Binder substitutions against a CARD domain-containing protein from Percomorphaceae

Target sequence: MTTTFHHSRLFAIRCSFIEGVSAPVLKSLLDKLFEETVMNDSERESADEMQNKRDKARSVIDTVRKKGDAASSKMIKALCDLDHFLCEHLGLICS

Starting binder: NLKLRKSILKRIRNYARALIIFIKMEEGEEEEEEEEEEEMSEEELVISSKALIKYLKSKKDFSPEAQEFVDIQIKNLEKYLKKLEALA

Predicted complex (target, then binder):
Amino acid sequence: MTTTFHHSRLFAIRCSFIEGVSAPVLKSLLDKLFEETVMNDSERESADEMQNKRDKARSVIDTVRKKGDAASSKMIKALCDLDHFLCEHLGLICS
Amino acid sequence: NLKLRKSILKRIRNYARALIIFIKMEEGEEEEEEEEEEEMSEEELVISSKALIKYLKSKKDFSPEAQEFVDIQIKNLEKYLKKLEALA
Repeated sequence: MTTTFHHSRLFAIRCSFIEGVSAPVLKSLLDKLFEETVMNDSERESADEMQNKRDKARSVIDTVRKKGDAASSKMIKALCDLDHFLCEHLGLICS
Repeated sequence: NLKLRKSILKRIRNYARALIIFIKMEEGEEEEEEEEEEEMSEEELVISSKALIKYLKSKKDFSPEAQEFVDIQIKNLEKYLKKLEALA
């Protein structure tokens, strides 16, 4: 019934994430998503091949959100652990 | 300065977009790929953002989790609308 909440939030803030995430945070996020098996090796390599931050960010968030609510929840948690201020800015946590 | 104003307008556009997308998903619409959008004028964006806030504040049918997310986005949208007015 509410199994899509995290997916819906991730999609809602998709553009703001792409605009706001820093390259260092994005790199750490990729590593953590791979460690937690949210992204597989092929998906991580595809994101790493992107030449600019915006394309990498788009690849990461689109890969994760299309995997559903559990994957989206893990990404939101990882992102907020890595960049609390971005998560506040996105409205994923209270300020 | 003009950079600050553009930054504030971008924030307003982003928070309003997040609210609109989230509402559509809560209404059961299927996820769609984002497509290029025509930019609203500043005046249109301000008017539509204020109307959106008013509508959402009168709407009381969100789940507790959804209401929390919506309230945070509204608070941010109001914050930046106020910042924009302060520059006028």

Every structure and outcome here is a prediction, with no affinity measurement behind it.

1. Problem: How does the starting binder fare with N14->Q in helix 1, E34->D in the following loop, and A66->L and Q73->Y in helix 4? Solution: It is far less likely to bind, by the model. Originally, N14 hydrogen-bonds to target E19, and Q73 to the backbone of target L90 and G91. The variant cannot be placed reliably, so its contacts offer no explanation.

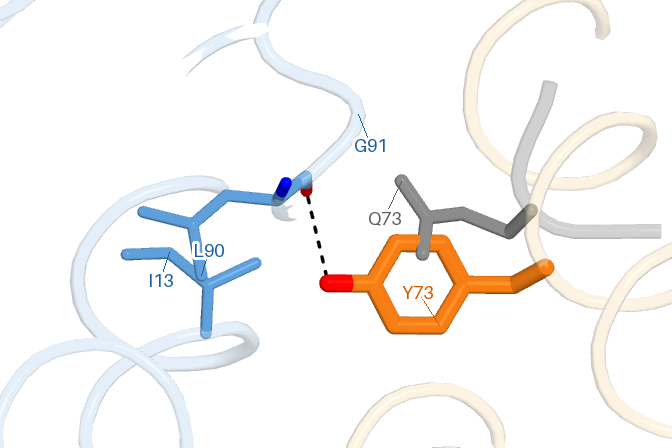
Q73->Y near target I13, L90 and G91, with the old side chain gray, the new one orange and target residues blue. The close-ups each come from a single predicted structure, whose polar contacts are dashed; only those that persist from model to model count as bonds in the text.

2. Problem: The starting binder remains the incumbent, the best design so far. What follows from F22->L in helix 1, E31->D and E34->Y in the loop, and A66->V in helix 4? Solution: The set is computed to be strongly unfavorable. F22 rests against target F5, S8 and R9, whereas leucine only grazes S8. The lost aromatic surface may outweigh D31's new salt bridge to target R65 and V66's closer contact with target F5.

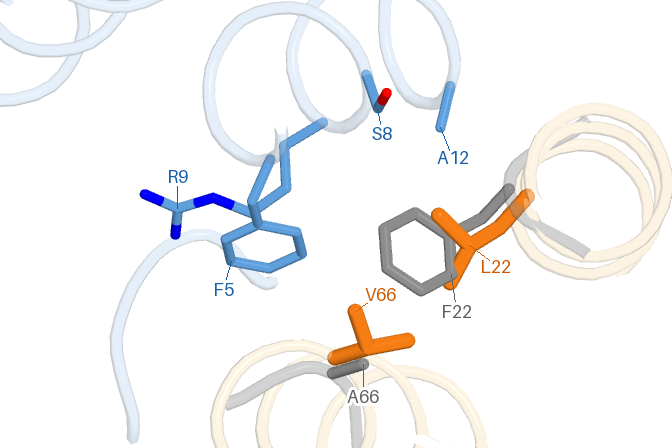
F22->L and A66->V beside target F5, S8, R9 and A12.

3. Problem: What about E32->W and E33->R in the loop, with E65->W and Q73->W in helix 4? Solution: This variant is predicted to bind far worse. It has no dependable placement. Charge reversal at E33, which pairs with target R65 and K66, is one possible cause, and the bulky tryptophans are another.

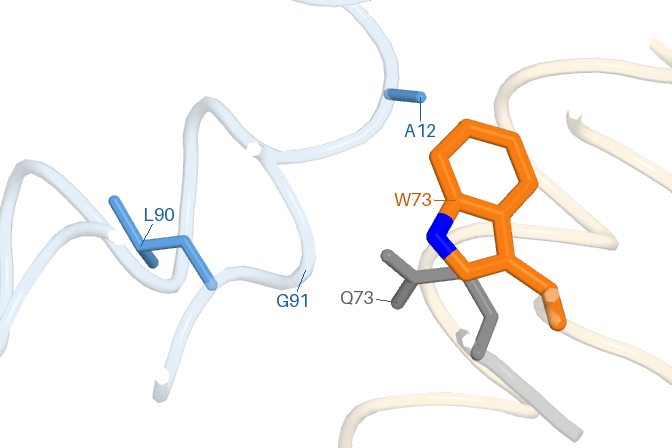
Q73->W near target A12, L90 and G91.

4. Problem: How do R17->I in helix 1, E32->F in the loop, and A66->S and Q73->L in helix 4 compare? Solution: The prediction is essentially level, and the incumbent stays. Position 17 leaves target C15, and leucine cannot make Q73's hydrogen bonds, while F32 gains contact with target F11. Either the changes offset each other or none matters much.

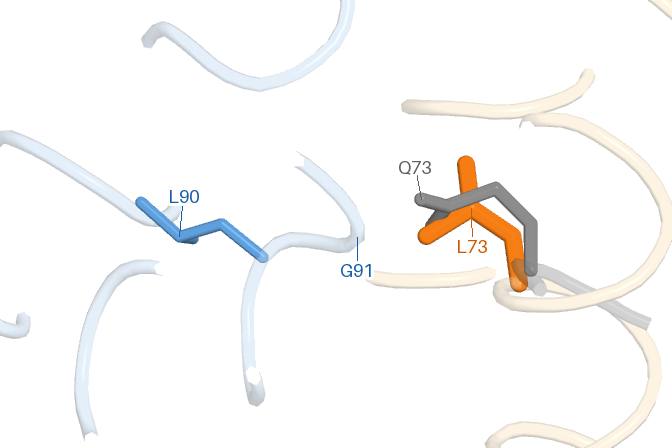
Q73->L beside target L90 and G91.

5. Problem: What is the effect of E32->N and E33->R in the loop, plus E65->A and F69->I in helix 4? Solution: They are expected to reduce affinity sharply. In the incumbent, F69 spans target F5, R9, A12, I13 and G91, and E65 also meets F5. Smaller side chains could leave that surface uncovered, but the variant's position is too uncertain to tell.

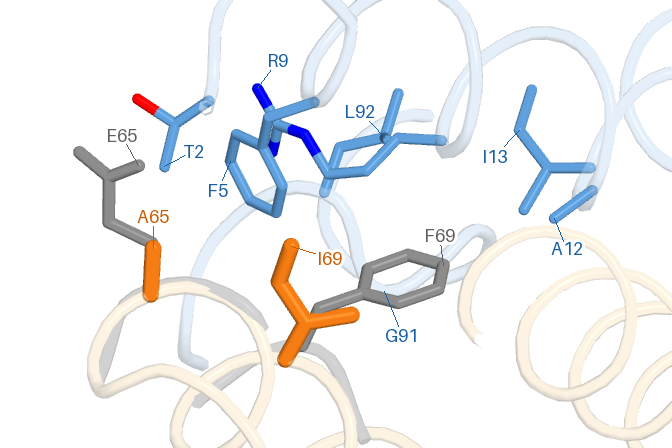
F69->I and E65->A overlaid on the incumbent's pose, near target F5, R9, A12, I13 and G91.

6. Problem: How does R11->Y in helix 1 fare alongside A66->W, F69->Q and K75->Y in helix 4? Solution: The variant comes out far behind in the prediction. Q69 hydrogen-bonds to target R9 but gives up A12, I13 and G91, suggesting that a polar group poorly replaces the ring. W66 lies against target F5 and S8, which binder F22 no longer reaches, so it may crowd F22 out.

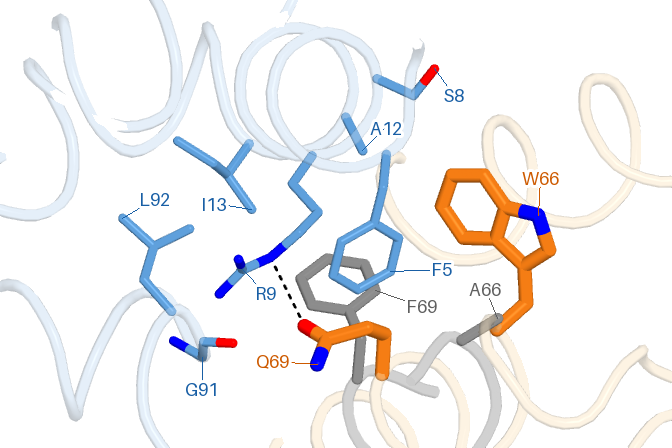
F69->Q and A66->W among target F5, S8, R9, A12, I13 and G91.

7. Problem: What happens with K10->R and R11->M in helix 1, and E32->K in the loop? Solution: The binder is predicted to bind better and becomes the incumbent, carrying all three forward. M11 keeps contact with target H89 without arginine's hydrogen bond, so a flexible nonpolar chain seems sufficient there. R10 only brushes target E19, and K32 target F11, leaving the gain largely unexplained.

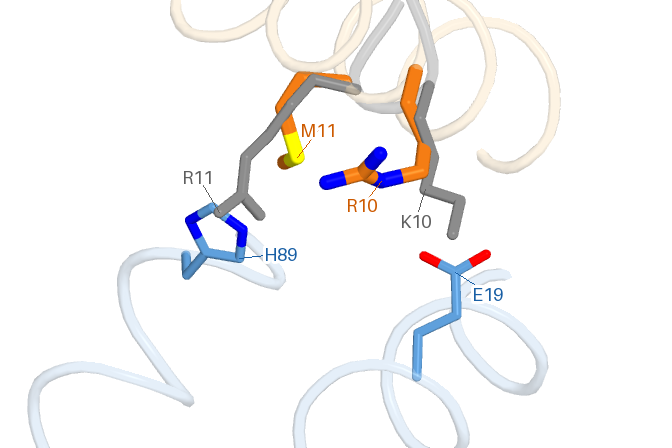
R11->M and K10->R beside target H89 and E19.

8. Problem: What comes of N14->Y and F22->W in helix 1, with F69->Y and I72->V in helix 4? Solution: Binding is far less likely, by the model, and no trustworthy arrangement emerges. The incumbent's F22 and F69 share target F5, R9 and A12, while I72 meets target G91 and C94. Enlarging both rings may overfill their site, though N14's hydrogen-bonding amide is also gone.

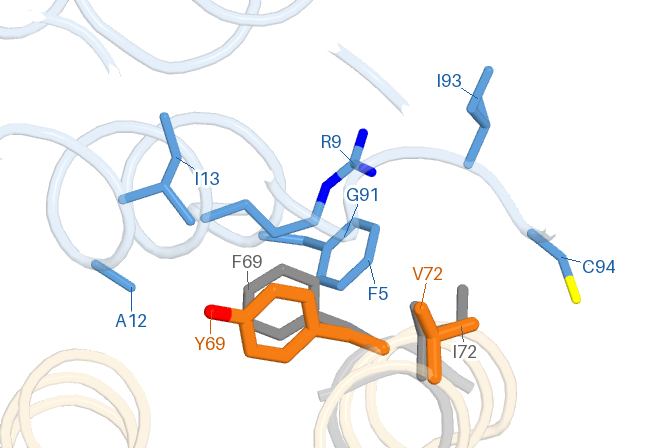
F69->Y and I72->V overlaid on the incumbent's pose, near target F5, R9, A12, G91 and C94.

9. Problem: How do K24->R and E26->Q in helix 1, L56->A in helix 3 and A88->N at the C-terminus perform? Solution: They are expected to enhance affinity, and all four enter the incumbent. E26 only skimmed target S8, but glutamine, a neutral donor and acceptor, hydrogen-bonds to it. This plausibly helps, though the other three, with no lasting target contact, could act indirectly. Elsewhere, I72 gains target I93 and Q73 loses its bond to target L90.

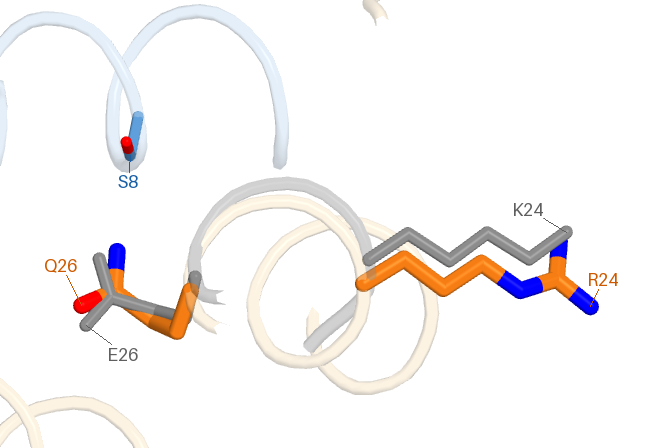
E26->Q and K24->R, shown with target S8.

10. Problem: What results from F22->I and M25->F in helix 1, with K32->L and E34->R in the loop? Solution: The combination is computed to be highly unfavorable. I22 retains target S8 but loses F5 and R9, and R34 forfeits the glutamate's salt bridge to target R14. F25 extends to target H7 while binder E31 loses its hydrogen bond there, suggesting competition for space.

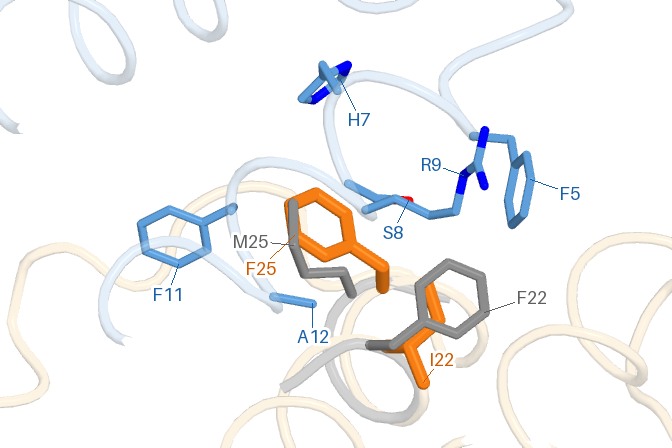
M25->F and F22->I along target F5, H7, S8, R9, F11 and A12.

11. Problem: What about S7->K and M25->L in helix 1, E37->F in helix 2 and A51->K in helix 3? Solution: This design comes out ahead in the prediction and takes over as incumbent with all four. Only position 25 contacts the target, and leucine covers S8 and F11 as methionine did, perhaps with less flexibility to lose. Binder R17 gains a hydrogen bond to target S16, and E33 a salt bridge to target R14. No single substitution can be credited.

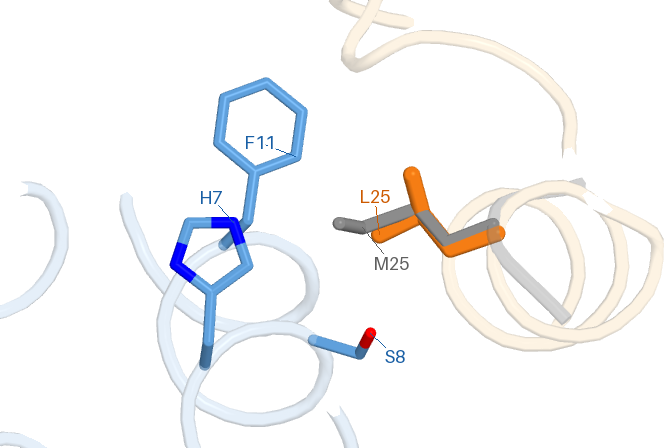
M25->L beside target H7, S8 and F11.

12. Problem: How do Y15->T and F22->M in helix 1, E31->Q in the loop and Q73->L in helix 4 fare? Solution: The variant is predicted to bind worse. Threonine loses Y15's hydrogen bond to the backbone of target H89, and M22 trades target F5, S8 and R9 for A12. Neutral Q31 still bonds to target H7 but cannot form the salt bridge to R65. Q73->L, tolerated in round 4, is a weaker suspect.

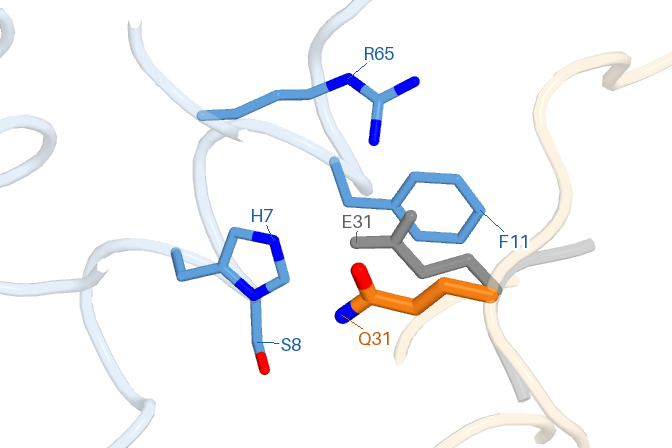
E31->Q near target H7, S8, F11 and R65.

13. Problem: What do I21->Q in helix 1, K32->F in the loop and I72->L in helix 4 do? Solution: They are expected to reduce affinity. Q21 hydrogen-bonds to the backbone of target F11 but loses A12, and L72 loses target I93. F32 hardly engages the target. Both isoleucines appear to supply a useful nonpolar fit.

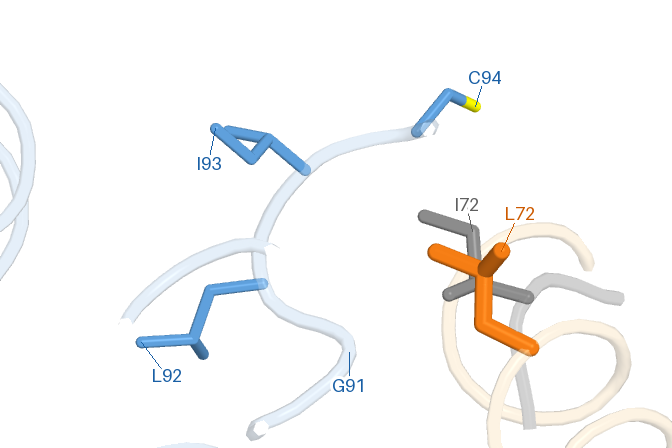
I72->L beside target G91, L92, I93 and C94.

14. Problem: What follows from Y15->W and R17->Y in helix 1, with F69->I and I72->F in helix 4? Solution: The variant falls far behind in the prediction. The replaced residues contact target H89, S16, R9, A12 and the loop around G91. With no credible placement for the variant, the cause stays open, although round 5 also included F69->I.

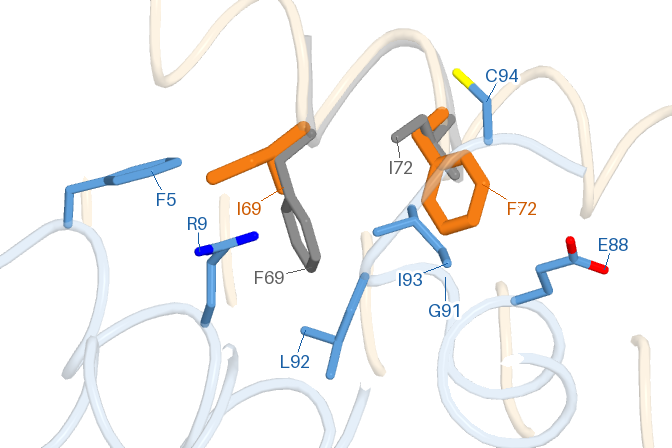
F69->I and I72->F overlaid on the incumbent's pose, near target F5, R9, G91, I93 and C94.

15. Problem: How does the incumbent respond to M11->A and Q26->E in helix 1, and E33->K in the loop? Solution: It becomes less likely to bind, by the model. Alanine is too short to reach target H89, E26 loses the hydrogen bond to target S8, and lysine cannot pair with the positive target R14. Any of these could contribute.

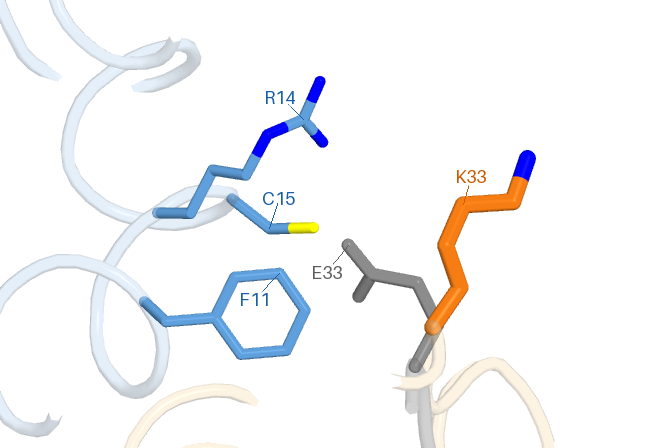
E33->K near target F11, R14 and C15.

16. Problem: What about R17->W in helix 1, E31->W in the loop, and E65->M and I72->T in helix 4? Solution: These substitutions are computed to be very unfavorable. W17 loses target S16, and W31 keeps target F11 but sheds the polar links to H7 and R65. The smaller, polar T72 holds target G91 without I93 or C94. M65 still meets target F5, so the other three look likelier causes.

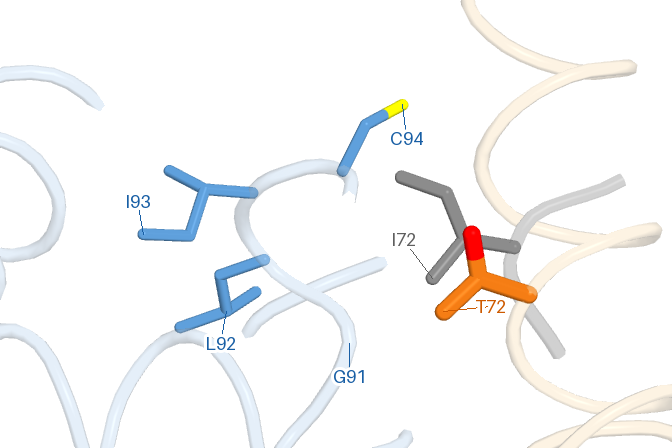
I72->T beside target G91, L92, I93 and C94.

17. Problem: How do I8->V, M11->T and F22->I in helix 1 fare with I72->M in helix 4? Solution: The design is predicted to bind much worse. T11 scarcely reaches target H89, I22 loses target R9, and M72 loses target C94. Binder L25 also slips off target F11, so the fit seems to loosen across the interface.

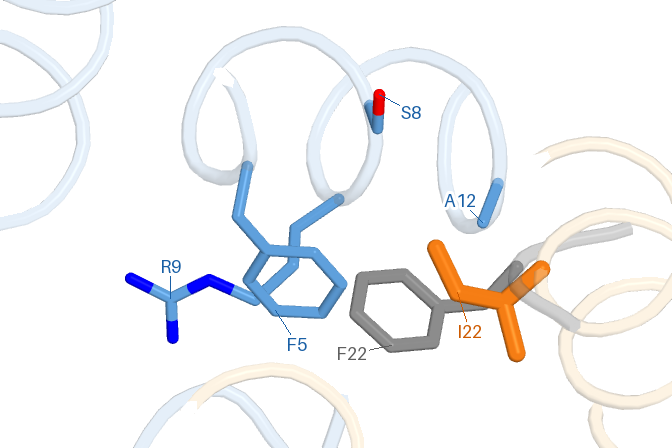
F22->I beside target F5, S8, R9 and A12.

18. Problem: What results from R10->L and I21->V in helix 1, with K32->Y and E33->A in the loop? Solution: The variant comes out behind in the prediction. V21 preserves contact with target F11 and A12, but L10 and A33 cannot form the incumbent's salt bridges to target E19 and R14. Lost charge pairing may be responsible, although binder E34 takes over at R14.

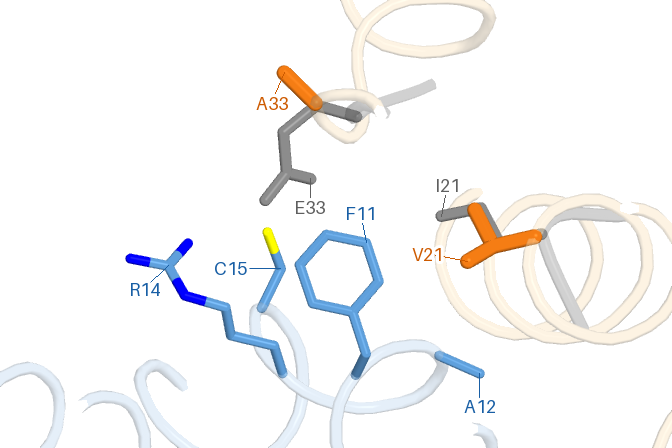
I21->V and E33->A near target F11, A12, R14 and C15.

The best design overall is the round 11 incumbent, which combines the substitutions of rounds 7, 9 and 11. It is predicted to bind far better than the start, with a confidently modelled interface.

Final binder: NLKLRKKILRMIRNYARALIIFIRLQEGEEEKEEEEFEEMSEEELVISSKKLIKYAKSKKDFSPEAQEFVDIQIKNLEKYLKKLEALN

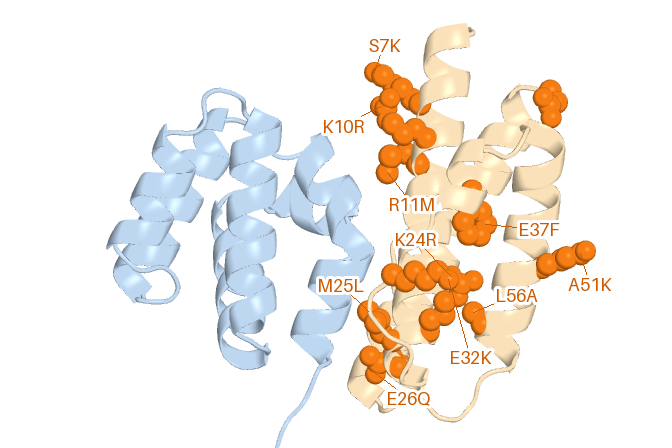
The final complex, with the target pale blue, the binder pale orange and side chains that differ from the start as orange spheres.

For this target, the predictions favor nonpolar coverage of the helical face from F5 to A12. Binder F22 and F69 supply aromatic rings, supported by A18, I21 and L25, while I72 fits target G91, I93 and C94. At target H89, the favored pairing is a long nonpolar M11 and a hydrogen-bonding Y15.

Around that core, the predictions favor matched polar partners: binder R10 and N14 for target E19, Q26 for target S8, and acidic E31 and E33 for target R65 and R14. The hydrogen bonds from binder R17 and Q73 look more dispensable, since both residues were replaced in round 4 without a net computed cost.

The changes to avoid are replacing binder F22, F69 or I72, shortening M11, and removing the negative charge at position 33. Every variant with one of these changes came out behind in the prediction, though each also carried other substitutions, so the individual costs remain inferences.